The antibody Fv in this study covered a largely helical surface of MntR, a bacterial manganese-responsive transcriptional regulator. Its heavy chain lay across a mixture of acidic and hydrophobic side chains, while its light chain reached a short loop and the helices flanking it. Nothing was measured at the bench: every structure and outcome here is a computed prediction.

Target sequence: MEEKLSKSLEDYLEAILIIKKQKGEVRVKDLMSFFNYKVSSVNQAIKQLKAKELVEHESYGNIKLTEKGKNLAKQVYKKHTLLVEFLSSILQIEQNIAERDACSFEHFIHEETYRKFKKMVKFFNKNTECLKLLQKIIGEEK

Starting Fv: VH: EVQLQQSGPVLVKPGASVKISCKASGYTSRYNYMHWVRQSNGKSLEWIGRINEILGDTSYKHNFKDKASLTVDKSSSTAYMELHSLTSEDSAVYYCARGPFNYWGQGTTLTVSS VL: QAVVTQESALTTSPGETVTLTCRSSTGAVAGGPQVNWVQEKPDHLFTGLIAGRSYRVPGVPARFSGSLIGDKAALTITGAQTEDEAIYFCALRYGTHYVFGGGTKLTVL

This is the structural model for those sequences.
Amino acid sequence: MEEKLSKSLEDYLEAILIIKKQKGEVRVKDLMSFFNYKVSSVNQAIKQLKAKELVEHESYGNIKLTEKGKNLAKQVYKKHTLLVEFLSSILQIEQNIAERDACSFEHFIHEETYRKFKKMVKFFNKNTECLKLLQKIIGEEK
Amino acid sequence: EVQLQQSGPVLVKPGASVKISCKASGYTSRYNYMHWVRQSNGKSLEWIGRINEILGDTSYKHNFKDKASLTVDKSSSTAYMELHSLTSEDSAVYYCARGPFNYWGQGTTLTVSS
Amino acid sequence: QAVVTQESALTTSPGETVTLTCRSSTGAVAGGPQVNWVQEKPDHLFTGLIAGRSYRVPGVPARFSGSLIGDKAALTITGAQTEDEAIYFCALRYGTHYVFGGGTKLTVL
């Protein structure tokens, strides 16, 4: 019965997780650059996330994920990563397209779907003969 | 601007272990894997493995499974490769790379000498 | 395990178009265009050129392009320049793993 976040707010949580890892701190300007959004849009999103107790934001300070926010951000990131792997590694879709498509669908797949995709990726990564057969069929020129 | 800064050259005896670091900056992507590659005698490149910089999950080429251990720092953009049970055959230049191979570290020379 | 084959050496002149190829021992590179092209210049300076089938890494000159030609991956330098003298590696993706070719030494006279 856990309430779902909007696609946009999940994108923000994921971005905060990534920027924190890469820069050690997260400021509004970092999110503006990450998304190429105006400050008003970023501030509105941070206000909503703060109201949901997913982030903390001090005036002129860093944006920080709460433990709840971090766990949710990691769940979104796991789905993103798995979808990119499935699309690029198994279906051999060009990396840029795979990343865009993953961003489009990651917010909408349910946990059961995620677990099945994970098993499928694992299977093909360990069974190269099966993977080659699948990829031959998918990639046929005619 | 993407930069990958690796730790300095290492000289060790056979049987030792070594840990090489790679600190990344300037790259903000949702698909965050660090790859490790070695170059022996200035010619051939061998992919060693990769690690997800956020989640820490790894994948290794089978012949490096027991040779290399990839980790990431919890709170910074630093990845590590530990190499075990070194022999003279492991002497090479080791690189980290991102994207997977769009951006490269400067390399870390490992010399294993008795 | 897959073997990735490249020409060992090629020679070109400034202004000419040169094409380097990359072949998989497991068959045609068709349908699986997860190809990366990398340039090595003196003193171990590695730079990514092409990611995936044809995506040019930001900052790479427009004269570099990636494609498929027949059953091989190809890197084309249109209007080669003297600074393009380097060793060029391709890497092919097999699942989560990569295999590098032996590299092509390009000489620009």
């Amino acid at each position: 019965m856990e309430e779902k976040l909007s696609k946009s707010l999940e994108d923000y949580l994921e971005a905060i997780l990534i920027i924190k890892k890469q820069k050690g701190e997260v400021r509004v300007k970092d999110l503006m650059s990450f998304f190429n959004y105006k400050v008003s849009s970023v501030n509105q999103a941070i206000k909503q996330l703060k109201a949901k107790e997913l982030v903390e934001h001090e005036s002129y300070g860093n944006i920080k994920l709460t433990e709840k926010g971090k766990n949710l951000a990691k769940q979104v990131y796991k789905k993103h990563t798995l979808l990119v792997e499935f699309l690029s590694s198994i279906l051999q879709i060009e990396q840029n397209i795979a990343e865009r498509d993953a961003c489009s669908f990651e917010h909408f797949i349910h946990e059961e779907t995620y677990r099945k995709f994970k098993k499928m990726v694992k299977f093909f990564n360990k069974n190269t003969e099966c993977l080659k057969l699948l990829q031959k069929i998918i990639g046929e020129e005619k | 601007e993407v930069q990958l800064q690796q730790s300095g050259p290492v000289l060790v005896k056979p049987g030792a272990s070594v840990k090489i670091s790679c600190k990344a900056s300037g790259y903000t992507s949702r698909y965050n894997y660090m790859h490790w590659v070695r170059q022996s005698n200035g010619k051939s490149l061998e992919w060693i493995g990769r690690i997800n910089e956020i989640l820490g999950d790894t994948s290794y080429k089978h012949n490096f499974k027991d040779k290399a251990s990839l980790t990431v720092d919890k709170s910074s953009s630093t990845a590590y490769m530990e190499l075990h049970s070194l022999t003279s055959e492991d002497s090479a230049v080791y690189y980290c790379a991102r994207g997977p191979f769009n951006y490269w570290g400067q390399g870390t020379t490992l010399t294993v000498s008795s | 395990q897959a073997v990735v084959t490249q020409e060992s050496a090629l020679t070109t002149s400034p202004g000419e178009t040169v094409t380097l190829t990359c072949r998989s021992s497991t068959g045609a590179v068709a349908g699986g265009p997860q190809v990366n092209w990398v340039q090595e210049k003196p003193d171990h300076l590695f730079t990514g050129l092409i990611a995936g089938r044809s995506y040019r890494v930001p900052g790479v000159p427009a004269r570099f392009s990636g494609s498929l030609i027949g059953d091989k991956a190809a890197l084309t330098i249109t209007g080669a320049q003297t600074e393009d003298e380097a060793i060029y590696f391709c890497a092919l993706r097999y699942g989560t793993h990569y295999v590098f070719g032996g590299g092509t030494k390009l000489t620009v006279l």

Residues are numbered sequentially along each chain, without an antibody numbering scheme. Each variant was built on the best design so far, called the parent, and compared with it.

The first variant, heavy-chain N52F in CDR-H2, was predicted to be a far worse binder. The asparagine had rested against target Y77, whereas the variant could not be placed reliably on the target. A phenyl ring may have been too bulky for this spot.

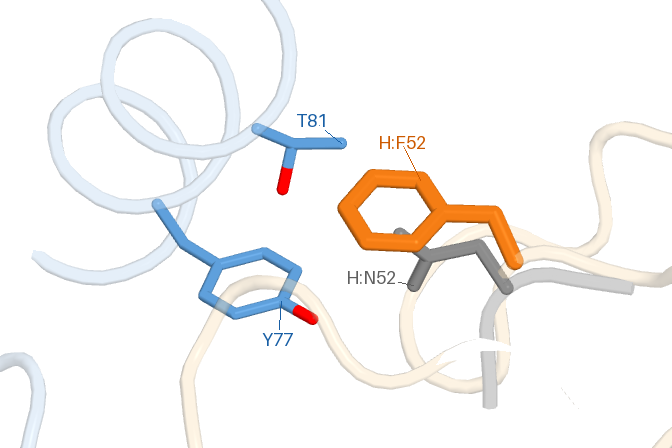
Heavy-chain N52F near target Y77 and T81, overlaid on the parent's pose, with the old side chain gray, the new one orange and target residues blue. The close-ups each come from a single predicted structure, whose polar contacts are dashed; some don't hold up in repeat predictions, and the text doesn't count them.

The light-chain T26N variant, in CDR-L1, was predicted to bind about as well as the parent. Threonine had made no consistent contact, and asparagine only grazed target K132. Exchanging small polar residues at the rim apparently mattered little, and the parent was kept.

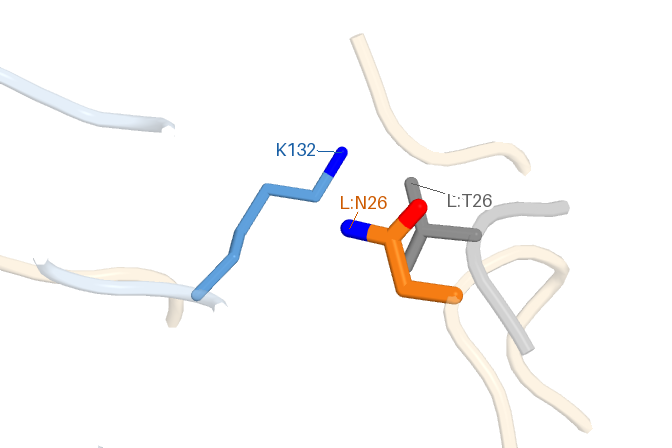
Light-chain T26N beside target K132.

Light-chain S54T, in CDR-L2, was predicted to be beneficial for binding. Serine had only brushed target E94, but threonine hydrogen-bonded to it through both backbone and side chain. Neighboring light-chain R53 also gained a hydrogen bond to the backbone of target Q92. Threonine keeps the hydroxyl while adding a methyl branch, which may have steadied this loop. The variant became the parent.

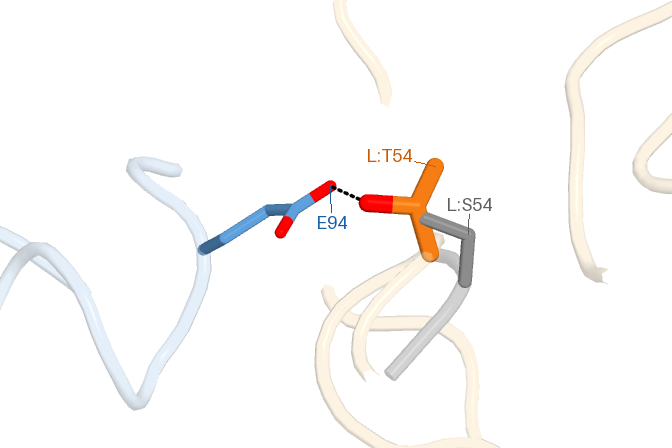
Light-chain S54T beside target E94.

Heavy-chain Y31S and Y33N, combined with light-chain P33R and Y55M, amounted to a heavy predicted loss. In CDR-H1, Y31 had lain against target V84, E85, Q95 and E99, hydrogen-bonding to E85, and Y33 had covered target T81. Their small replacements gave up these contacts, and heavy-chain R50 lost its salt bridge to target E85. The light-chain replacements touched much the same residues as before. Removing the aromatic rings was a plausible cause, though no mutation was isolated.

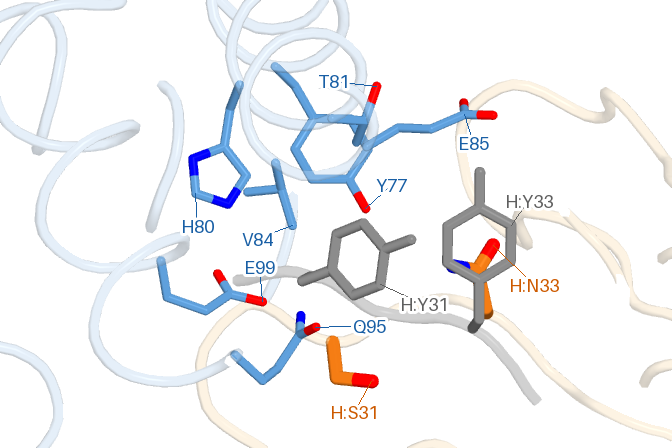
Heavy-chain Y31S and Y33N among target residues including T81, V84, E85 and E99.

With light-chain Q34N in CDR-L1, predicted binding was stronger than the parent's. The shorter amide kept hydrogen bonds to the backbone of target I93 and Q95 and still lay against E94 and Q95, but lost the bond to the backbone of S88. The contacts alone did not explain the gain, although a shorter side chain has less flexibility to surrender on binding. This mutation was carried forward.

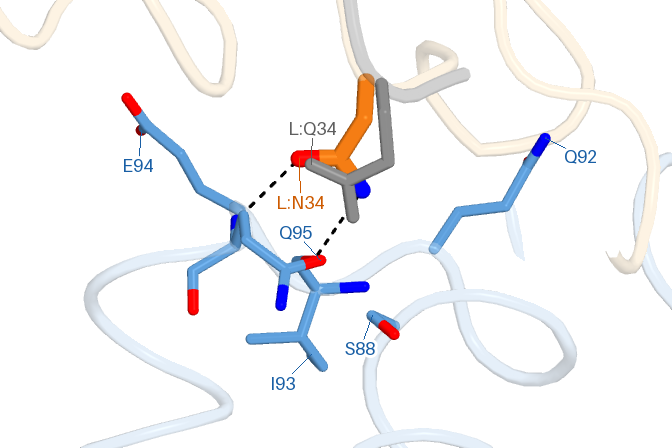
Light-chain Q34N near target S88, I93, E94 and Q95.

By the model's reckoning, light-chain R53I, in CDR-L2, was a much weaker binder than the parent. Arginine had hydrogen-bonded to the backbone of target Q92, lain against E94 and bonded to E94 through its own backbone. Isoleucine made no lasting contact, and light-chain N34 and T54 lost hydrogen bonds too. The long, polar arginine seemed to support a whole network along the target loop.

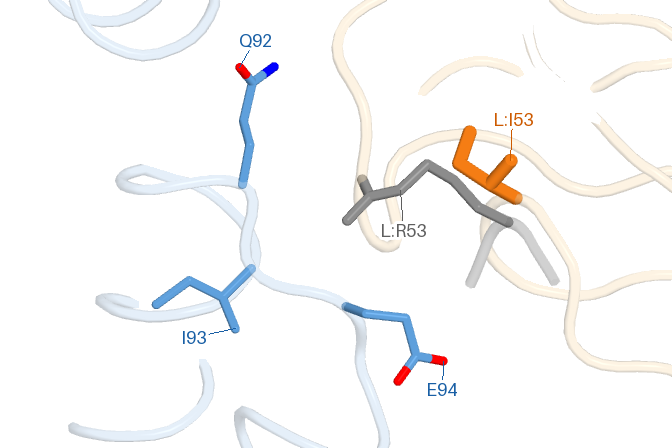
Light-chain R53I near target Q92, I93 and E94.

Heavy-chain N52T was probably a far worse binder, the prediction indicated. In this parent, asparagine both touched and hydrogen-bonded to target Y77; with threonine, no dependable pose emerged. Since threonine is also small and polar, bulk could not be the whole story at this position. Side-chain shape and reach probably mattered too.

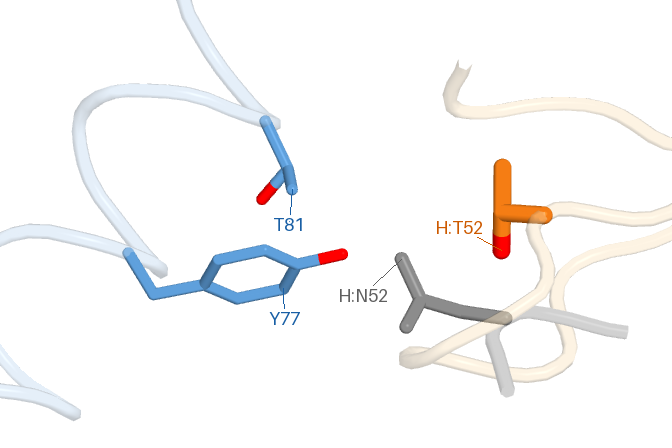
Heavy-chain N52T near target Y77 and T81.

The light-chain Y55L variant, in CDR-L2, was expected to bind less avidly than the parent. Leucine still rested against target N96, but the backbone hydrogen bond to target E94 disappeared. The tyrosine ring may have helped position the main chain, showing how a side-chain change can cost a backbone contact.

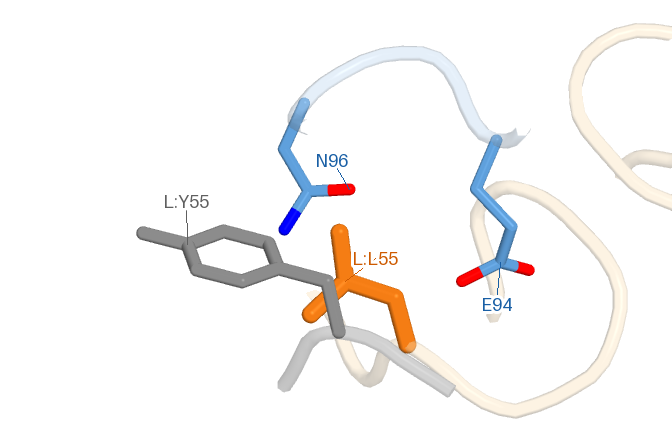
Light-chain Y55L near target E94 and N96.

Light-chain G52R, also in CDR-L2, was predicted to be severely detrimental. Glycine had only skimmed target E94 and Q95. Arginine pressed against Q95, but light-chain N34 lost its bonds to the target backbone, and heavy-chain Y31 left target E99. The added bulk probably pushed the partners out of register.

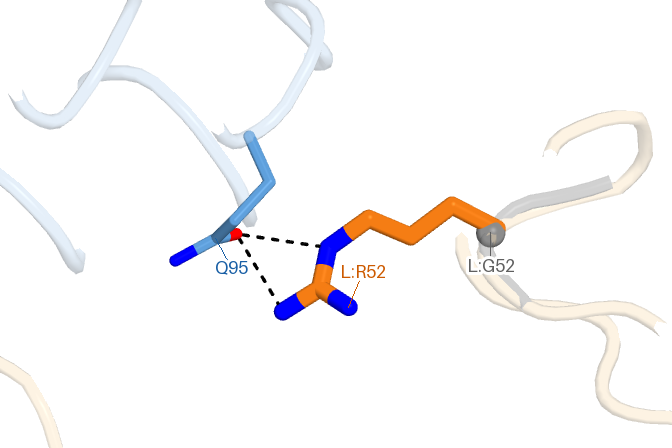
Light-chain G52R beside target Q95, with the parent overlaid on the variant's pose.

Heavy-chain Y31H together with light-chain A30R, N34Q and R53P came out far behind in predicted binding. Histidine lost the tyrosine's contact with target E99, and the new R30 merely grazed target Q92 and Q135. Light-chain Q34 and P53 lost their predecessors' hydrogen bonds to the target loop, while T54 and Y55 lost their backbone bonds to target E94. Earlier single mutations made the changes at 34 and 53 reasonable suspects, but the effects could not be separated.

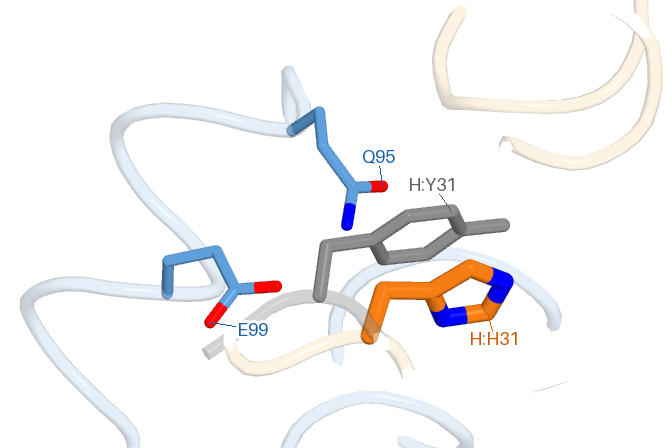
Heavy-chain Y31H near target Q95 and E99.

With heavy-chain N52F introduced again, now on the current parent, modelled binding was far weaker. Phenylalanine cannot reproduce the asparagine's side-chain hydrogen bond to target Y77, and the complex had no trustworthy pose. The light-chain improvements had not made this mutation tolerable.

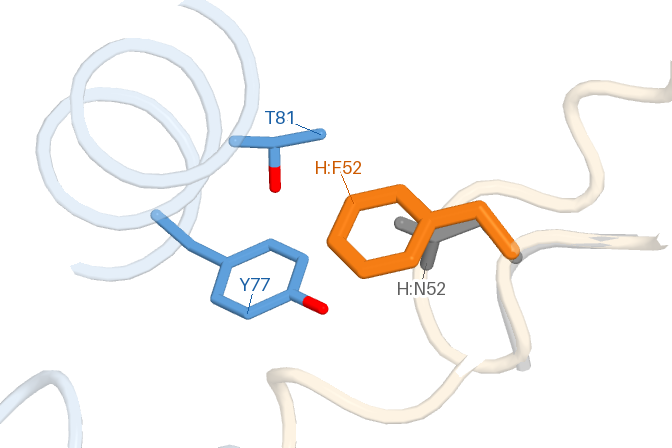
Heavy-chain N52F near target Y77 and T81, overlaid on the parent's pose.

The model judged heavy-chain N52R a much weaker binder than the parent. Once more, the fit against target Y77 gave way to an uncertain pose. Arginine donates hydrogen bonds readily, but its length and positive charge may have been unsuitable here.

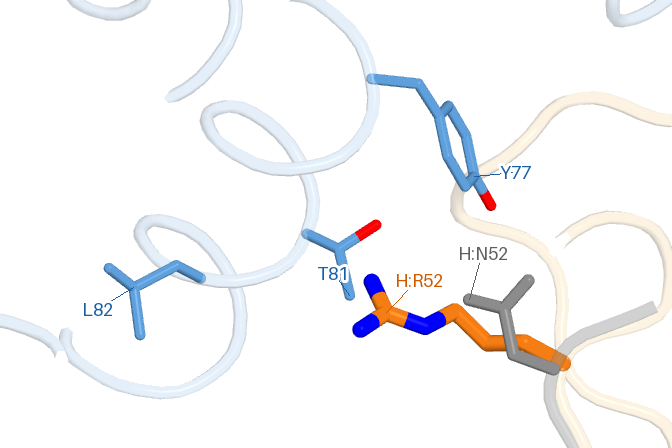
Heavy-chain N52R near target Y77, T81 and L82, overlaid on the parent's pose.

Light-chain N34W was also predicted to be a far worse binder. Tryptophan only brushed target S89, abandoning the asparagine's bonds to the backbone of target I93 and Q95. Light-chain R53 and T54 lost contacts with the same loop. Together with the glutamine comparison, this suggested that the site suited a compact amide.

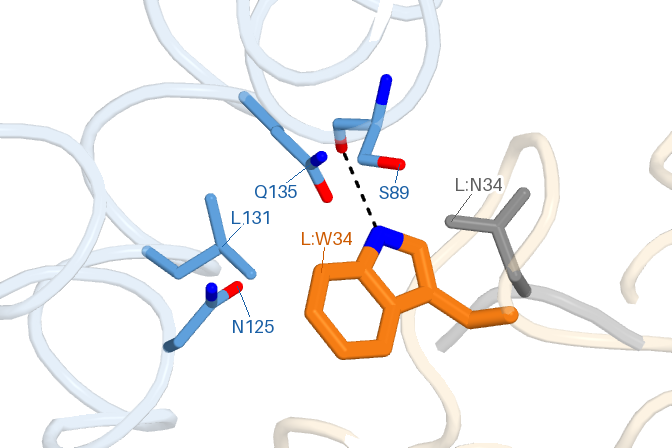
Light-chain N34W near target S89, N125, L131 and Q135, with the parent overlaid on the variant's pose.

The variant combining heavy-chain S29N and Y31R with light-chain G31S and R93N was expected to bind far less avidly than the parent. Heavy-chain N29 kept a backbone bond to target Q22, heavy-chain R31 gained a salt bridge to target E99, and light-chain S31 bonded to the backbone of target G139. In CDR-L3, however, replacing R93 removed a salt bridge to target E85 and hydrogen bonds to S88 and Q95. Heavy-chain R30 also lost its bridge to target D11. These losses may have outweighed the new contacts, though no single mutation could be blamed.

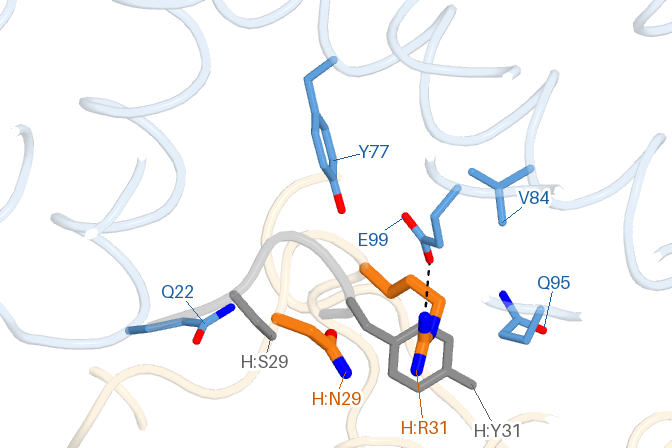
Heavy-chain Y31R and S29N near target Q22, Y77, Q95 and E99.

Heavy-chain N52D and E53L with light-chain P33R and G95S were together predicted to be beneficial. Heavy-chain D52, nearly identical to asparagine in shape, preserved the contact and hydrogen bond with target Y77. In CDR-L3, where glycine had scarcely reached the target, S95 made a backbone hydrogen bond to target S89 and a side-chain bond to target N125. Heavy-chain L53 lost a backbone bond to target K21, and light-chain R33 stayed peripheral. The serine's bonds offered a plausible explanation, but the gain belonged to the set, and all four were carried forward.

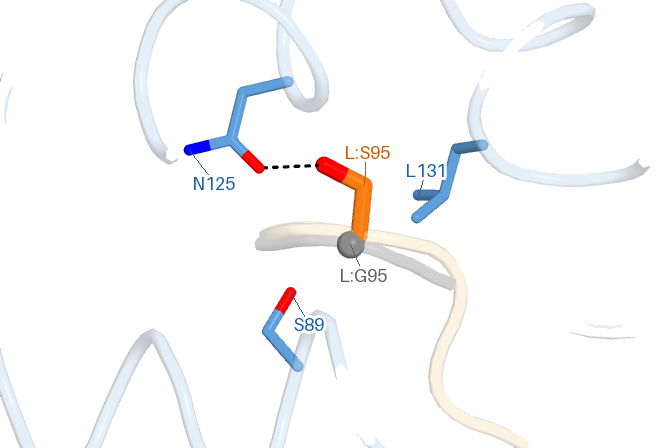
Light-chain G95S near target S89, N125 and L131.

Light-chain A51N, in the framework, was neutral in the prediction. Alanine had grazed target E94, and asparagine grazed E94 and Q95 without forming a hydrogen bond to either. The parent was retained.

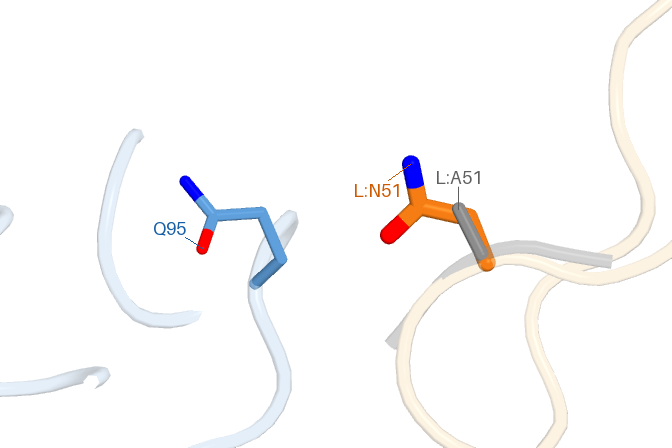
Light-chain A51N beside target Q95.

With heavy-chain R50M, I54D and L55I plus light-chain R33S, computed binding was far weaker than the parent's. Heavy-chain R50 had formed a salt bridge with target E85, I54 had nestled among target L17, I18, K21 and Y77, and L55 had lain against target Y77 and K78. Light-chain R33 had been marginal. The variant had no reliable pose. Removing a charge pair and putting a carboxylate into a hydrophobic patch could both have hurt, but neither was tested alone.

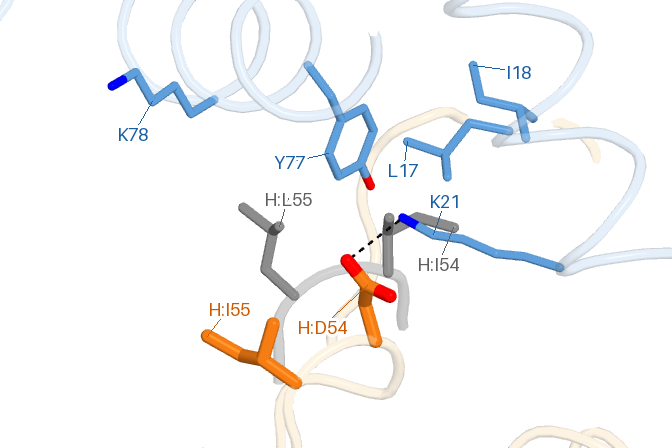
Heavy-chain I54D and L55I near target L17, I18, K21, Y77 and K78.

The best design overall carried heavy-chain N52D and E53L and light-chain P33R, Q34N, S54T and G95S. It was predicted to bind far better than the starting Fv, with a confidently modelled interface.

Final Fv: VH: EVQLQQSGPVLVKPGASVKISCKASGYTSRYNYMHWVRQSNGKSLEWIGRIDLILGDTSYKHNFKDKASLTVDKSSSTAYMELHSLTSEDSAVYYCARGPFNYWGQGTTLTVSS VL: QAVVTQESALTTSPGETVTLTCRSSTGAVAGGRNVNWVQEKPDHLFTGLIAGRTYRVPGVPARFSGSLIGDKAALTITGAQTEDEAIYFCALRYSTHYVFGGGTKLTVL

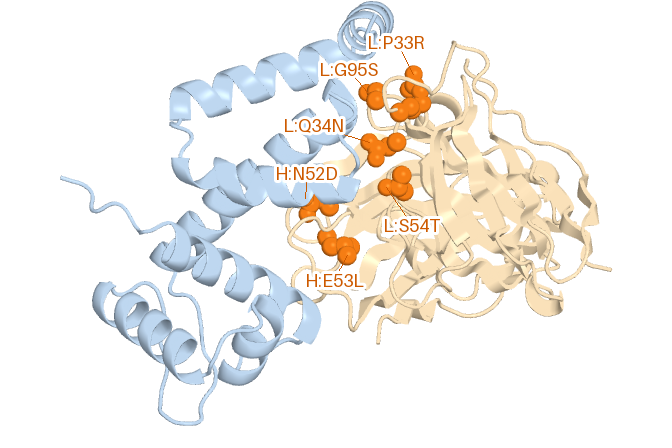
The final complex, with the target pale blue, the binder pale orange and the side chains that differ from the start shown as orange spheres.

Against MntR, the predictions favored arginines facing the acidic patches: heavy-chain R30 at target D11, E14 and E106, and heavy-chain R50 and light-chain R93 at target E85. The best design also kept heavy-chain Y31 and Y33 over target T81, V84 and E85, and hydrophobic heavy-chain I54 and L55 around target L17, I18 and Y77. These residues were never mutated singly, so their individual importance remained an inference.

Single mutations gave firmer guidance. Beside target Y77, heavy-chain position 52 favored asparagine, with the similarly shaped aspartate accepted as part of a set, whereas phenylalanine, threonine and arginine fared badly. Along target Q92 to N96, the predictions favored light-chain N34, G52, R53, T54 and Y55, with a small polar residue at light-chain 95 possibly helping near target S89 and N125. They argued against bulk at light-chain 34 and 52 and against aliphatic replacements at 53 and 55, all of which disturbed hydrogen bonding to the target loop.